# A nanobody on the N-terminal face of an FMN reductase-like protein

The surface this nanobody covers is built around its target's N-terminus, where hydrophobic side chains lie beside the ends of neighboring strands and a rim of mostly basic residues. The target is an NADPH-dependent FMN reductase-like domain-containing protein from Lactobacillaceae. Every structure and outcome here reflects how a computer model sees the interface, and none comes from an experiment.

Target sequence: MIKIEIIFVNASQNKSGNTSRMGEKYLQGKAYEQMNLVDYKIYQLNQNYSDDQFEQAFSQLNKADWIVLGTPVYWHDMSAYLKTLLERLSQDSHFDDLSGKRISVLIQGSDPSDTIKPVTNIIKRFANSARMEFVDAMEDF

Starting nanobody: QLQLVESGGGLVQAGGSMRLSCAASRNFKNYAMGWHRQAPGKQRELVAKIFGKRITYADSVKGRFTISRDNTKNTVYLQMNSLKVEDTAVYYCAAVDINGVEVYWGQGTQVTVSS

Co-folded model of the target and the binder:
Amino acid sequence: MIKIEIIFVNASQNKSGNTSRMGEKYLQGKAYEQMNLVDYKIYQLNQNYSDDQFEQAFSQLNKADWIVLGTPVYWHDMSAYLKTLLERLSQDSHFDDLSGKRISVLIQGSDPSDTIKPVTNIIKRFANSARMEFVDAMEDF
Amino acid sequence: QLQLVESGGGLVQAGGSMRLSCAASRNFKNYAMGWHRQAPGKQRELVAKIFGKRITYADSVKGRFTISRDNTKNTVYLQMNSLKVEDTAVYYCAAVDINGVEVYWGQGTQVTVSS
């Protein structure tokens, strides 16, 4: 049966916090899966440990037609969870498998004004490199 | 309500080619569009899907079938090459809205591949 596969990637330390609620609002009325990065052991580049779960996370991401990234503002930037994921994706041998997918970014924080543009620009650059379609960026405060 | 009308089906010899068309009653920018087929006594199966720039094929047709679209004509195409007898089926155009769970179906067009 034809359907549109949507995944919300929650890059907050809190699986059911404000970032998750922002995802619910943005995707209101749509069926989606949620991936909580805090549940995955995704090591940094060149940290080769046997319990790394990047391939498991990538397999789930690769099923989606539309990836919605949700990040809180941590220290004036996206969370380290999200940043680590982006770095691992960009060097993965299957990076080109992301081609044609849609991507959105939701930036959650009480005063995210100095973070929105830099994070949005990073996601736009990532999307362009992966040949993805950048849909939009959304803030919540 | 989105309406879908298929055309282009018929009889073709094995090894041949055929192009199916699906005209939509309005713009389908926010829809995933696709083709399903149902052979006699079989379940309807997804053959190809297009959503934005993302294209997905069933394993049984990869390399032989190509889905495409023309947004200015509100039309989706299925180019079928290297046809096999097992490709014989009724082919249905299908659409699903980005917001929805409802699938819109065309009436179907018969494709018959003779040996």
């Amino acid at each position: 049966m034809i359907k549109i596969e949507i995944i919300f990637v929650n890059a907050s330390q809190n699986k059911s916090g404000n970032t998750s609620r922002m995802g619910e609002k943005y995707l209101q009325g749509k069926a989606y899966e949620q991936m909580n990065l805090v549940d995955y052991k995704i090591y940094q580049l060149n940290q080769n440990y046997s319990d790394d779960q990047f391939e498991q996370a990538f397999s789930q991401l690769n099923k989606a037609d539309w990836i919605v990234l949700g990040t809180p503002v941590y220290w004036h930037d996206m969370s380290a969870y999200l940043k680590t994921l982006l770095e691992r994706l960009s060097q993965d041998s299957h990076f080109d498998d992301l081609s044609g997918k849609r991507i959105s970014v939701l930036i959650q924080g009480s005063d995210p004004s100095d973070t929105i543009k830099p994070v949005t620009n990073i996601i736009k650059r990532f999307a362009n490199s992966a040949r993805m379609e950048f849909v939009d960026a959304m803030e919540d405060f | 309500q989105l309406q879908l009308v298929e055309s282009g089906g018929g009889l073709v010899q094995a090894g041949g080619s055929m192009r199916l068309s699906c005209a939509a009653s309005r713009n389908f920018k926010n829809y995933a569009m696709g083709w399903h087929r149902q052979a006699p006594g079989k379940q309807r199966e997804l053959v190809a899907k297009i959503f934005g720039k993302r294209i997905t094929y069933a394993d049984s047709v990869k390399g032989r079938f190509t889905i495409s679209r023309d947004n200015t004509k509100n039309t989706v195409y299925l180019q079928m090459n290297s046809l096999k007898v097992e490709d014989t089926a009724v082919y249905y155009c299908a659409a699903v809205d980005i917001n929805g769970v409802e699938v819109y179906w065309g009436q179907g067009t018969q494709v018959t591949v003779s040996s």

At the center lies target Ile2, surrounded by binder Ala32, His36, Leu46, Lys49, Val96 and Val103. Binder His36 and Lys49 also hydrogen bond to the target backbone. Each trial alters the template, meaning the best design so far, and every change is in the binder.

## The CDRs around the N-terminal segment

Trial 1 combines Met33Asp, Phe51Trp, Arg54Leu and Ile98Phe. In CDR1, Met33 grazes target Ile2. In CDR2, Phe51 rests on target Ile4, Asp65 and Arg102, and Arg54 forms a salt bridge with Asp65. In CDR3, Ile98 lies against target Ile4, Lys30 and Trp66. The set is predicted to diminish binding sharply, and the nanobody can no longer be placed reliably. The lost charge pair or the larger rings could be responsible, but no change is isolated.

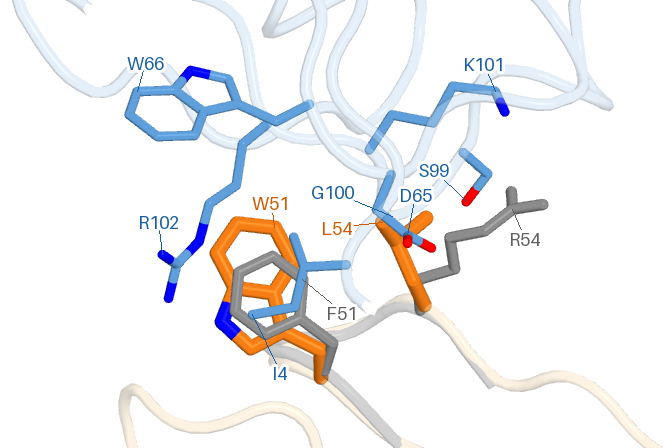
Arg54Leu and Phe51Trp, overlaid on the template's pose, with old side chains gray, new ones orange, and target residues including Ile4, Asp65 and Arg102 blue. Throughout, dashed lines are the polar contacts of just the one model drawn; a bond that most other predictions lack is treated as absent in the text.

Trial 2 makes Val96Met, at a CDR3 position that sits against target Ile2 and Lys3. Predicted binding diminishes greatly. No dependable arrangement emerges, perhaps because the longer methionine does not fit where the partners meet so closely.

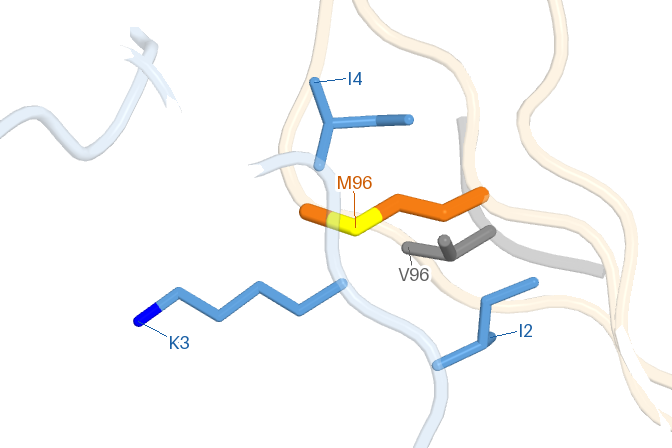
Val96Met beside target Ile2, Lys3 and Ile4.

Trial 3 brings together Ala32Ile, Met33Tyr, Phe51Tyr and Arg54Leu. Ala32 touches target Ile2 and Ile4, Met33 skims Ile2, and Phe51 and Arg54 both meet target Asp65. Together they are predicted to diminish binding severely. The complex becomes uncertain, with crowding at position 32 one possible cause among several.

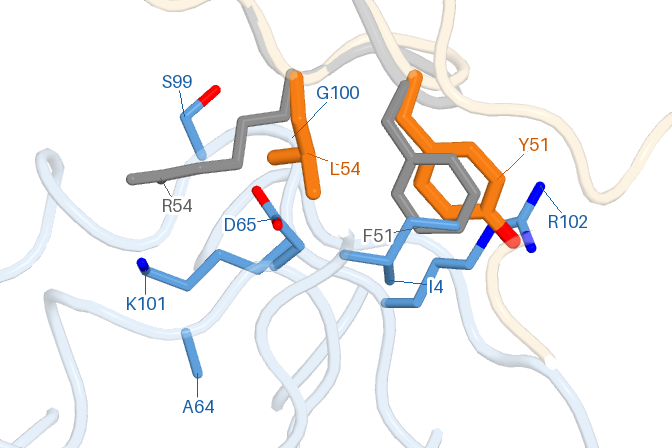
Arg54Leu and Phe51Tyr, overlaid on the template's pose, near target Ile4, Asp65 and Arg102.

Trial 4 tests Arg54Lys. The arginine pairs with target Asp65 but also lies near the positive charge of target Lys101. Binding is predicted to stay about level, so the starting design remains the template. Lysine keeps the salt bridge, touches Lys101 and adds a backbone hydrogen bond with target Gly100. It probably preserves the same balance of attraction and repulsion.

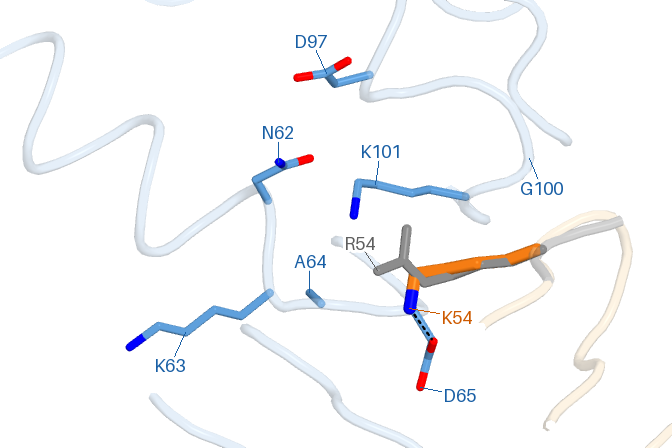
Arg54Lys with target Asp65, Gly100 and Lys101.

Trial 5 introduces Asp97Pro in CDR3, where the aspartate only brushes target Ile4. The change is predicted to diminish binding steeply and leaves no trustworthy pose. So faint a contact does not explain this, though proline's restricted backbone may distort the loop carrying Val96 and Ile98.

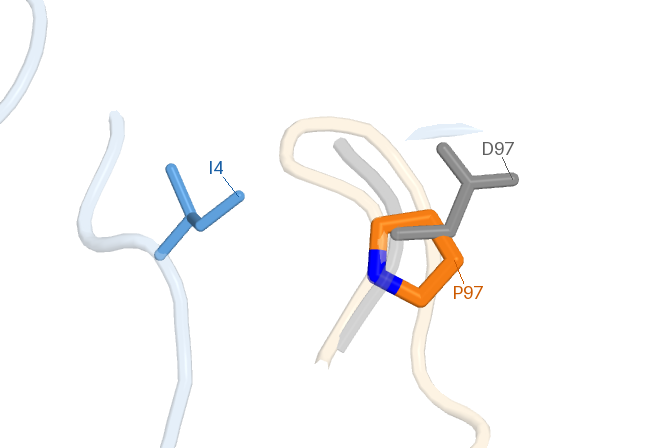
Asp97Pro, overlaid on the template's pose, beside target Ile4.

## The rim around target Lys30 and Arg102

Trial 6 makes Ile98Glu, replacing a side chain that leans on target Ile4, Lys30 and Trp66. This is predicted to boost binding, and the variant becomes the template. Glu98 stays against Lys30 and forms a salt bridge with target Arg102. A carboxylate plausibly suits a spot flanked by basic side chains.

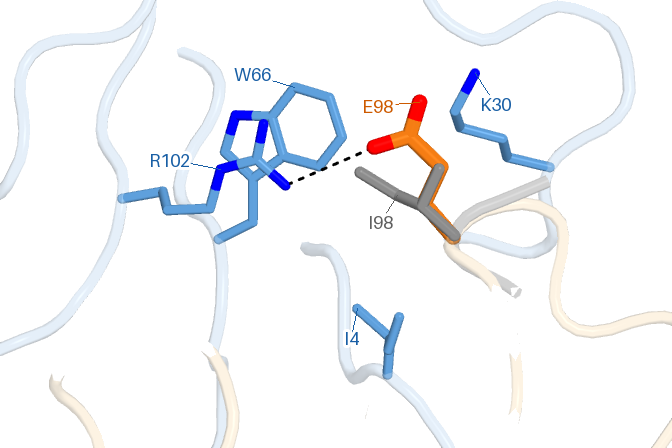
Ile98Glu among target Ile4, Lys30, Trp66 and Arg102.

Trial 7 pairs Lys53Leu with Asn99Ser. Lys53 barely reaches target Gly100. Asn99, hydrogen bonded to target Lys30 at the start, now only skirts Gly29, Lys30 and Ala31. The pair boosts predicted binding and is carried forward. Leu53 settles against target Gly100 and Glu133, while Ser99 remains peripheral. The added packing may be the reason, although the two effects cannot be separated.

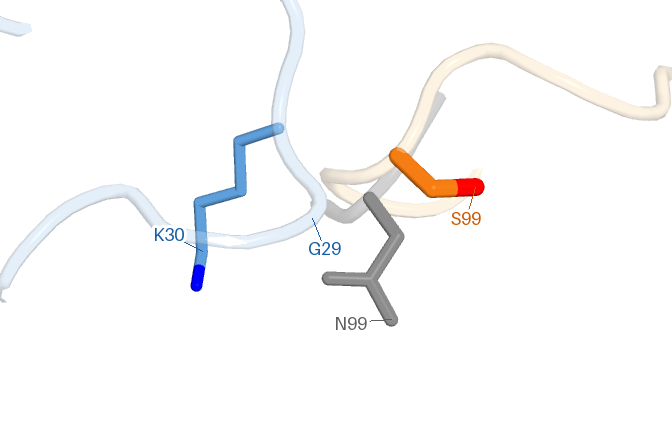
Asn99Ser near target Gly29 and Lys30.

Trial 8 takes Phe51Tyr alone, at the ring lying across target Ile4, Asp65 and Arg102. A boost in binding is predicted, and Tyr51 joins the template. The ring keeps its contacts and gains a hydrogen bond to Arg102, presumably through the new hydroxyl. The same change was part of trial 3, which shows how a group's outcome can conceal the value of one member.

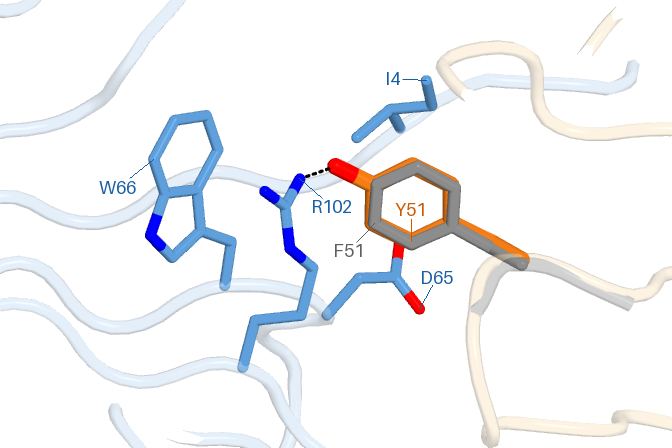
Phe51Tyr with target Ile4, Asp65, Trp66 and Arg102.

## CDR1 beside target Ile2

Trial 9 makes Gly34Val, where the glycine scarcely meets target Ile2. Binding is predicted to diminish markedly, and glycine stays. Val34 and binder Trp105 now press on Ile2, but binder Ala32 and Lys49 lose their packing against it, and His36 loses its hydrogen bond to the Ile2 backbone. The added bulk appears to push Ile2 out of its seat.

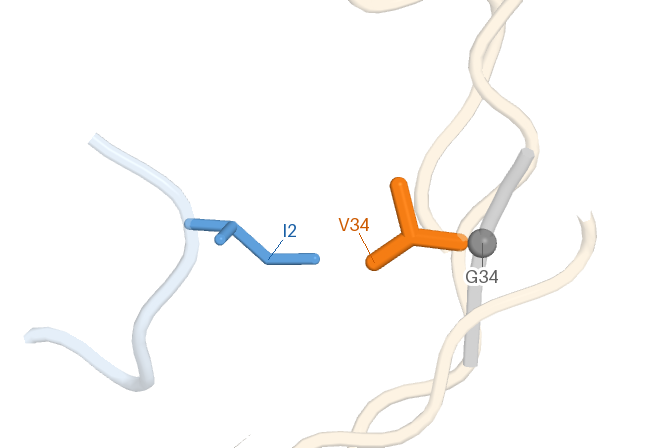
Gly34Val next to target Ile2.

Trial 10 tries Met33Trp, at another residue in glancing contact with target Ile2. Predicted binding is essentially unchanged, and the template stands. Tryptophan touches Ile2 just as lightly, suggesting that this side chain points away from the interface.

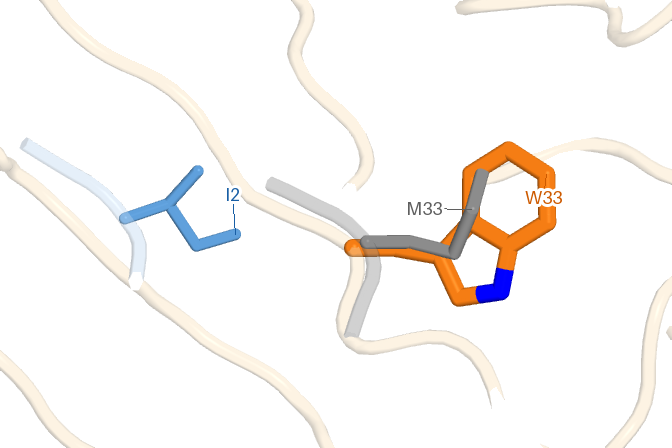
Met33Trp near target Ile2.

Trial 11 moves one residue along with Ala32Phe. The alanine's methyl group nestles against target Ile2 and Ile4. The change is predicted to diminish binding drastically and is dropped. No reliable complex is found, most likely because a phenyl ring overfills the space.

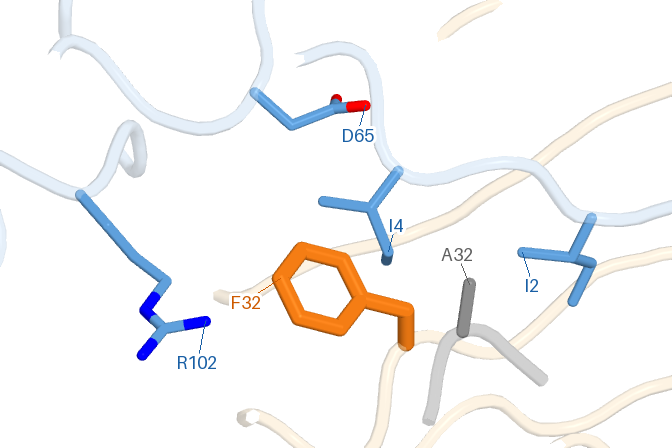
Ala32Phe with target Ile2, Ile4, Asp65 and Arg102.

## The CDR2 and CDR3 flanks

Trial 12 combines Met33Val, Val96Ile, Ser99Asp and Glu102Asn. Val96 rests on target Ile2 and Lys3, Met33 grazes Ile2, Ser99 skirts the target's Lys30 loop, and binder Glu102 has no lasting contact. The combination is predicted to diminish binding and is set aside. Ile96 touches Ile2 and Ile4, Asp99 forms a salt bridge with Lys30, and binder Arg54 gains a hydrogen bond to the backbone of target Asn62. Meanwhile, Glu98 loses a contact with target Trp66 that it makes in the current template. Extra bulk at position 96 may shift CDR3 enough to outweigh the gains, but it is not tested alone here.

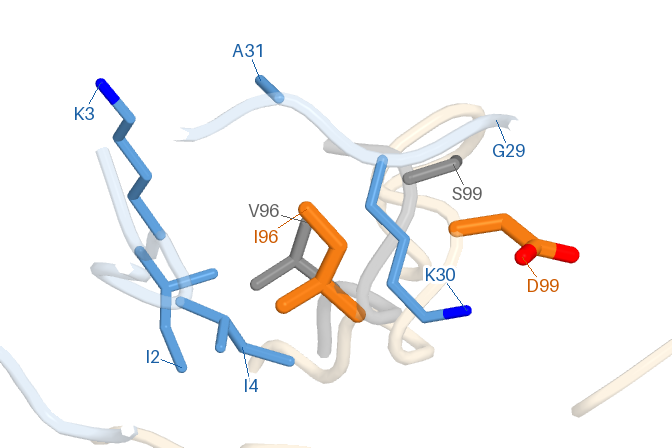
Val96Ile and Ser99Asp with target Ile2, Lys3, Ile4 and Lys30.

Trial 13 combines Asn30Asp, Met33Val, Arg54Asn and Ile55Thr. Asn30 and Met33 lightly touch target Ile4 and Ile2, respectively, and Ile55 has no stable partner. Arg54 still pairs with target Asp65 while lying against Lys101. These changes are predicted to boost binding, and all enter the template. Asn54 hydrogen bonds to Asp65, makes a backbone hydrogen bond with target Gly100, and fits against Gly100 and Lys101. The other new residues add no contacts, and Glu98 again leaves target Trp66. Keeping hold of Asp65 without repelling Lys101 is a plausible explanation, though the credit belongs to the group.

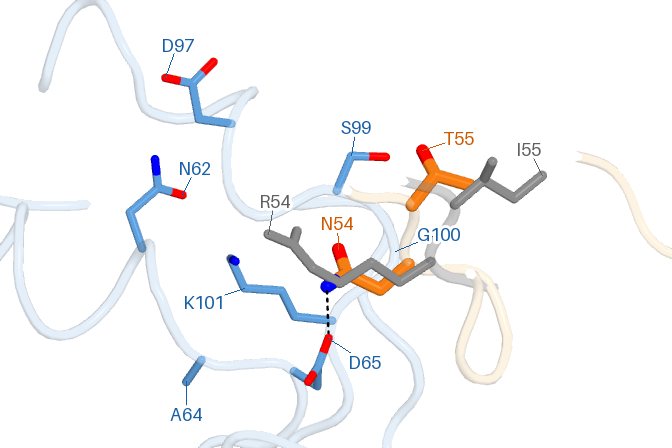
Arg54Asn and Ile55Thr near target Asp65, Gly100 and Lys101.

Trial 14 makes Asn54Tyr and Glu98Tyr. Asn54 holds target Asp65 and Gly100, while Glu98 touches target Ile4 and Lys30 and pairs with Arg102. Predicted binding is strongly diminished, so neither is kept. Tyr54 retains the backbone bond but hydrogen bonds to target Lys101 in place of Asp65. Tyr98 lies on target Gly29 and Lys30 with no salt bridge, and binder His36 parts from target Met1. The rings seem to be poor compensation for the polar links they replace.

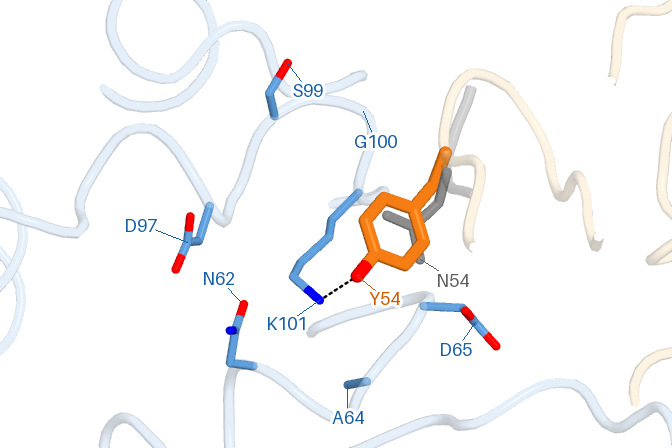
Asn54Tyr with target Asp65, Gly100 and Lys101.

Trial 15 pairs Leu53Arg with Ser99Thr. Leu53 now rests only on target Gly100, and Ser99 brushes target Gly29 and Ala31. The prediction is for little difference in binding, leaving the template as it is. Arg53 reaches Gly100 and target Glu133 without forming a salt bridge, and Thr99 just grazes Gly29. Both positions are probably exposed enough to accept some variety.

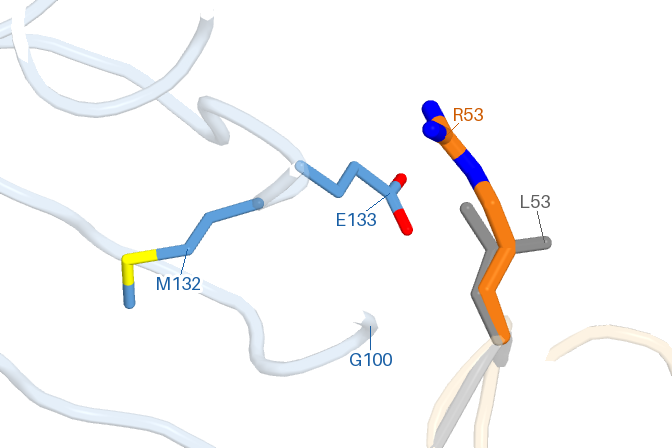
Leu53Arg near target Gly100, Met132 and Glu133.

Trial 16 makes Val96Trp, returning to the valine against target Ile2 and Lys3. It is predicted to diminish binding heavily and is not adopted. The nanobody's placement becomes uncertain, as with methionine, consistent with a space that has little room for anything larger than valine.

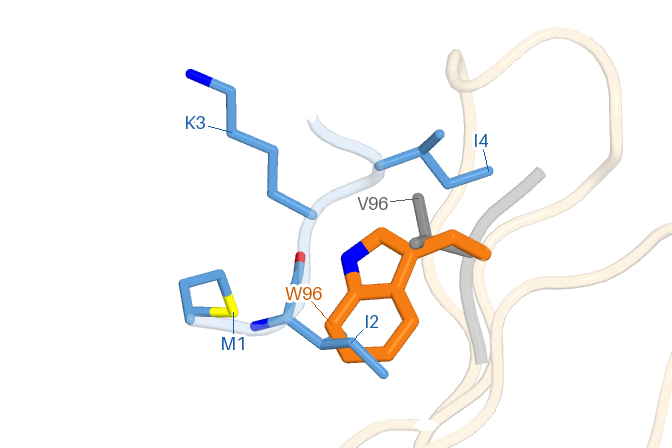
Val96Trp, overlaid on the template's pose, with target Met1, Ile2, Lys3 and Ile4.

## The interface as a whole

The best design is the template from trial 13, carrying Asn30Asp, Met33Val, Phe51Tyr, Lys53Leu, Arg54Asn, Ile55Thr, Ile98Glu and Asn99Ser. Together these are predicted to boost binding greatly over the start, and the interface is modelled with confidence.

Final nanobody: QLQLVESGGGLVQAGGSMRLSCAASRNFKDYAVGWHRQAPGKQRELVAKIYGLNTTYADSVKGRFTISRDNTKNTVYLQMNSLKVEDTAVYYCAAVDESGVEVYWGQGTQVTVSS

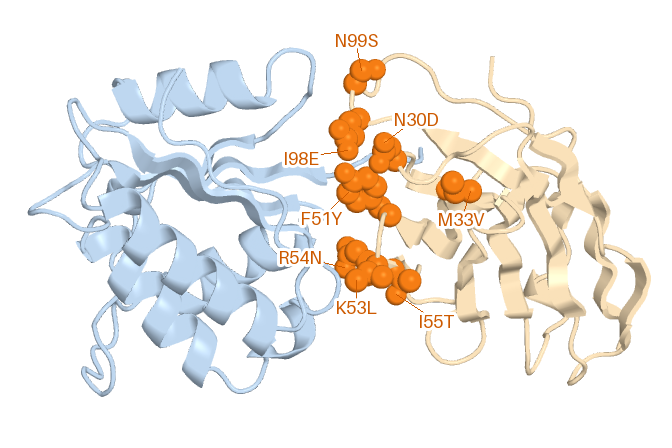
The whole final complex, with the target pale blue, the binder pale orange, and side chains that differ from the start as orange spheres.

The predictions favor a snug center around target Met1 to Ile4. Binder Ala32 and Gly34 should stay small, and position 96 does best as valine. Leu46, Val103 and Trp105 supply hydrophobic cover, while His36 and Lys49 hold the target backbone and Lys49 also pairs with target Asp65, though none of these five is varied.

At the rim, the predictions favor well-matched polar groups: tyrosine at binder position 51 and glutamate at 98, both engaging target Arg102. With less certainty, they support a small neutral hydrogen bonder at 54 for target Asp65, and leucine or arginine at 53 against target Gly100. Binder positions 33 and 99 appear more permissive. The things to avoid are added bulk at 32, 34 or 96, proline at 97, and tyrosines at 54 and 98 together.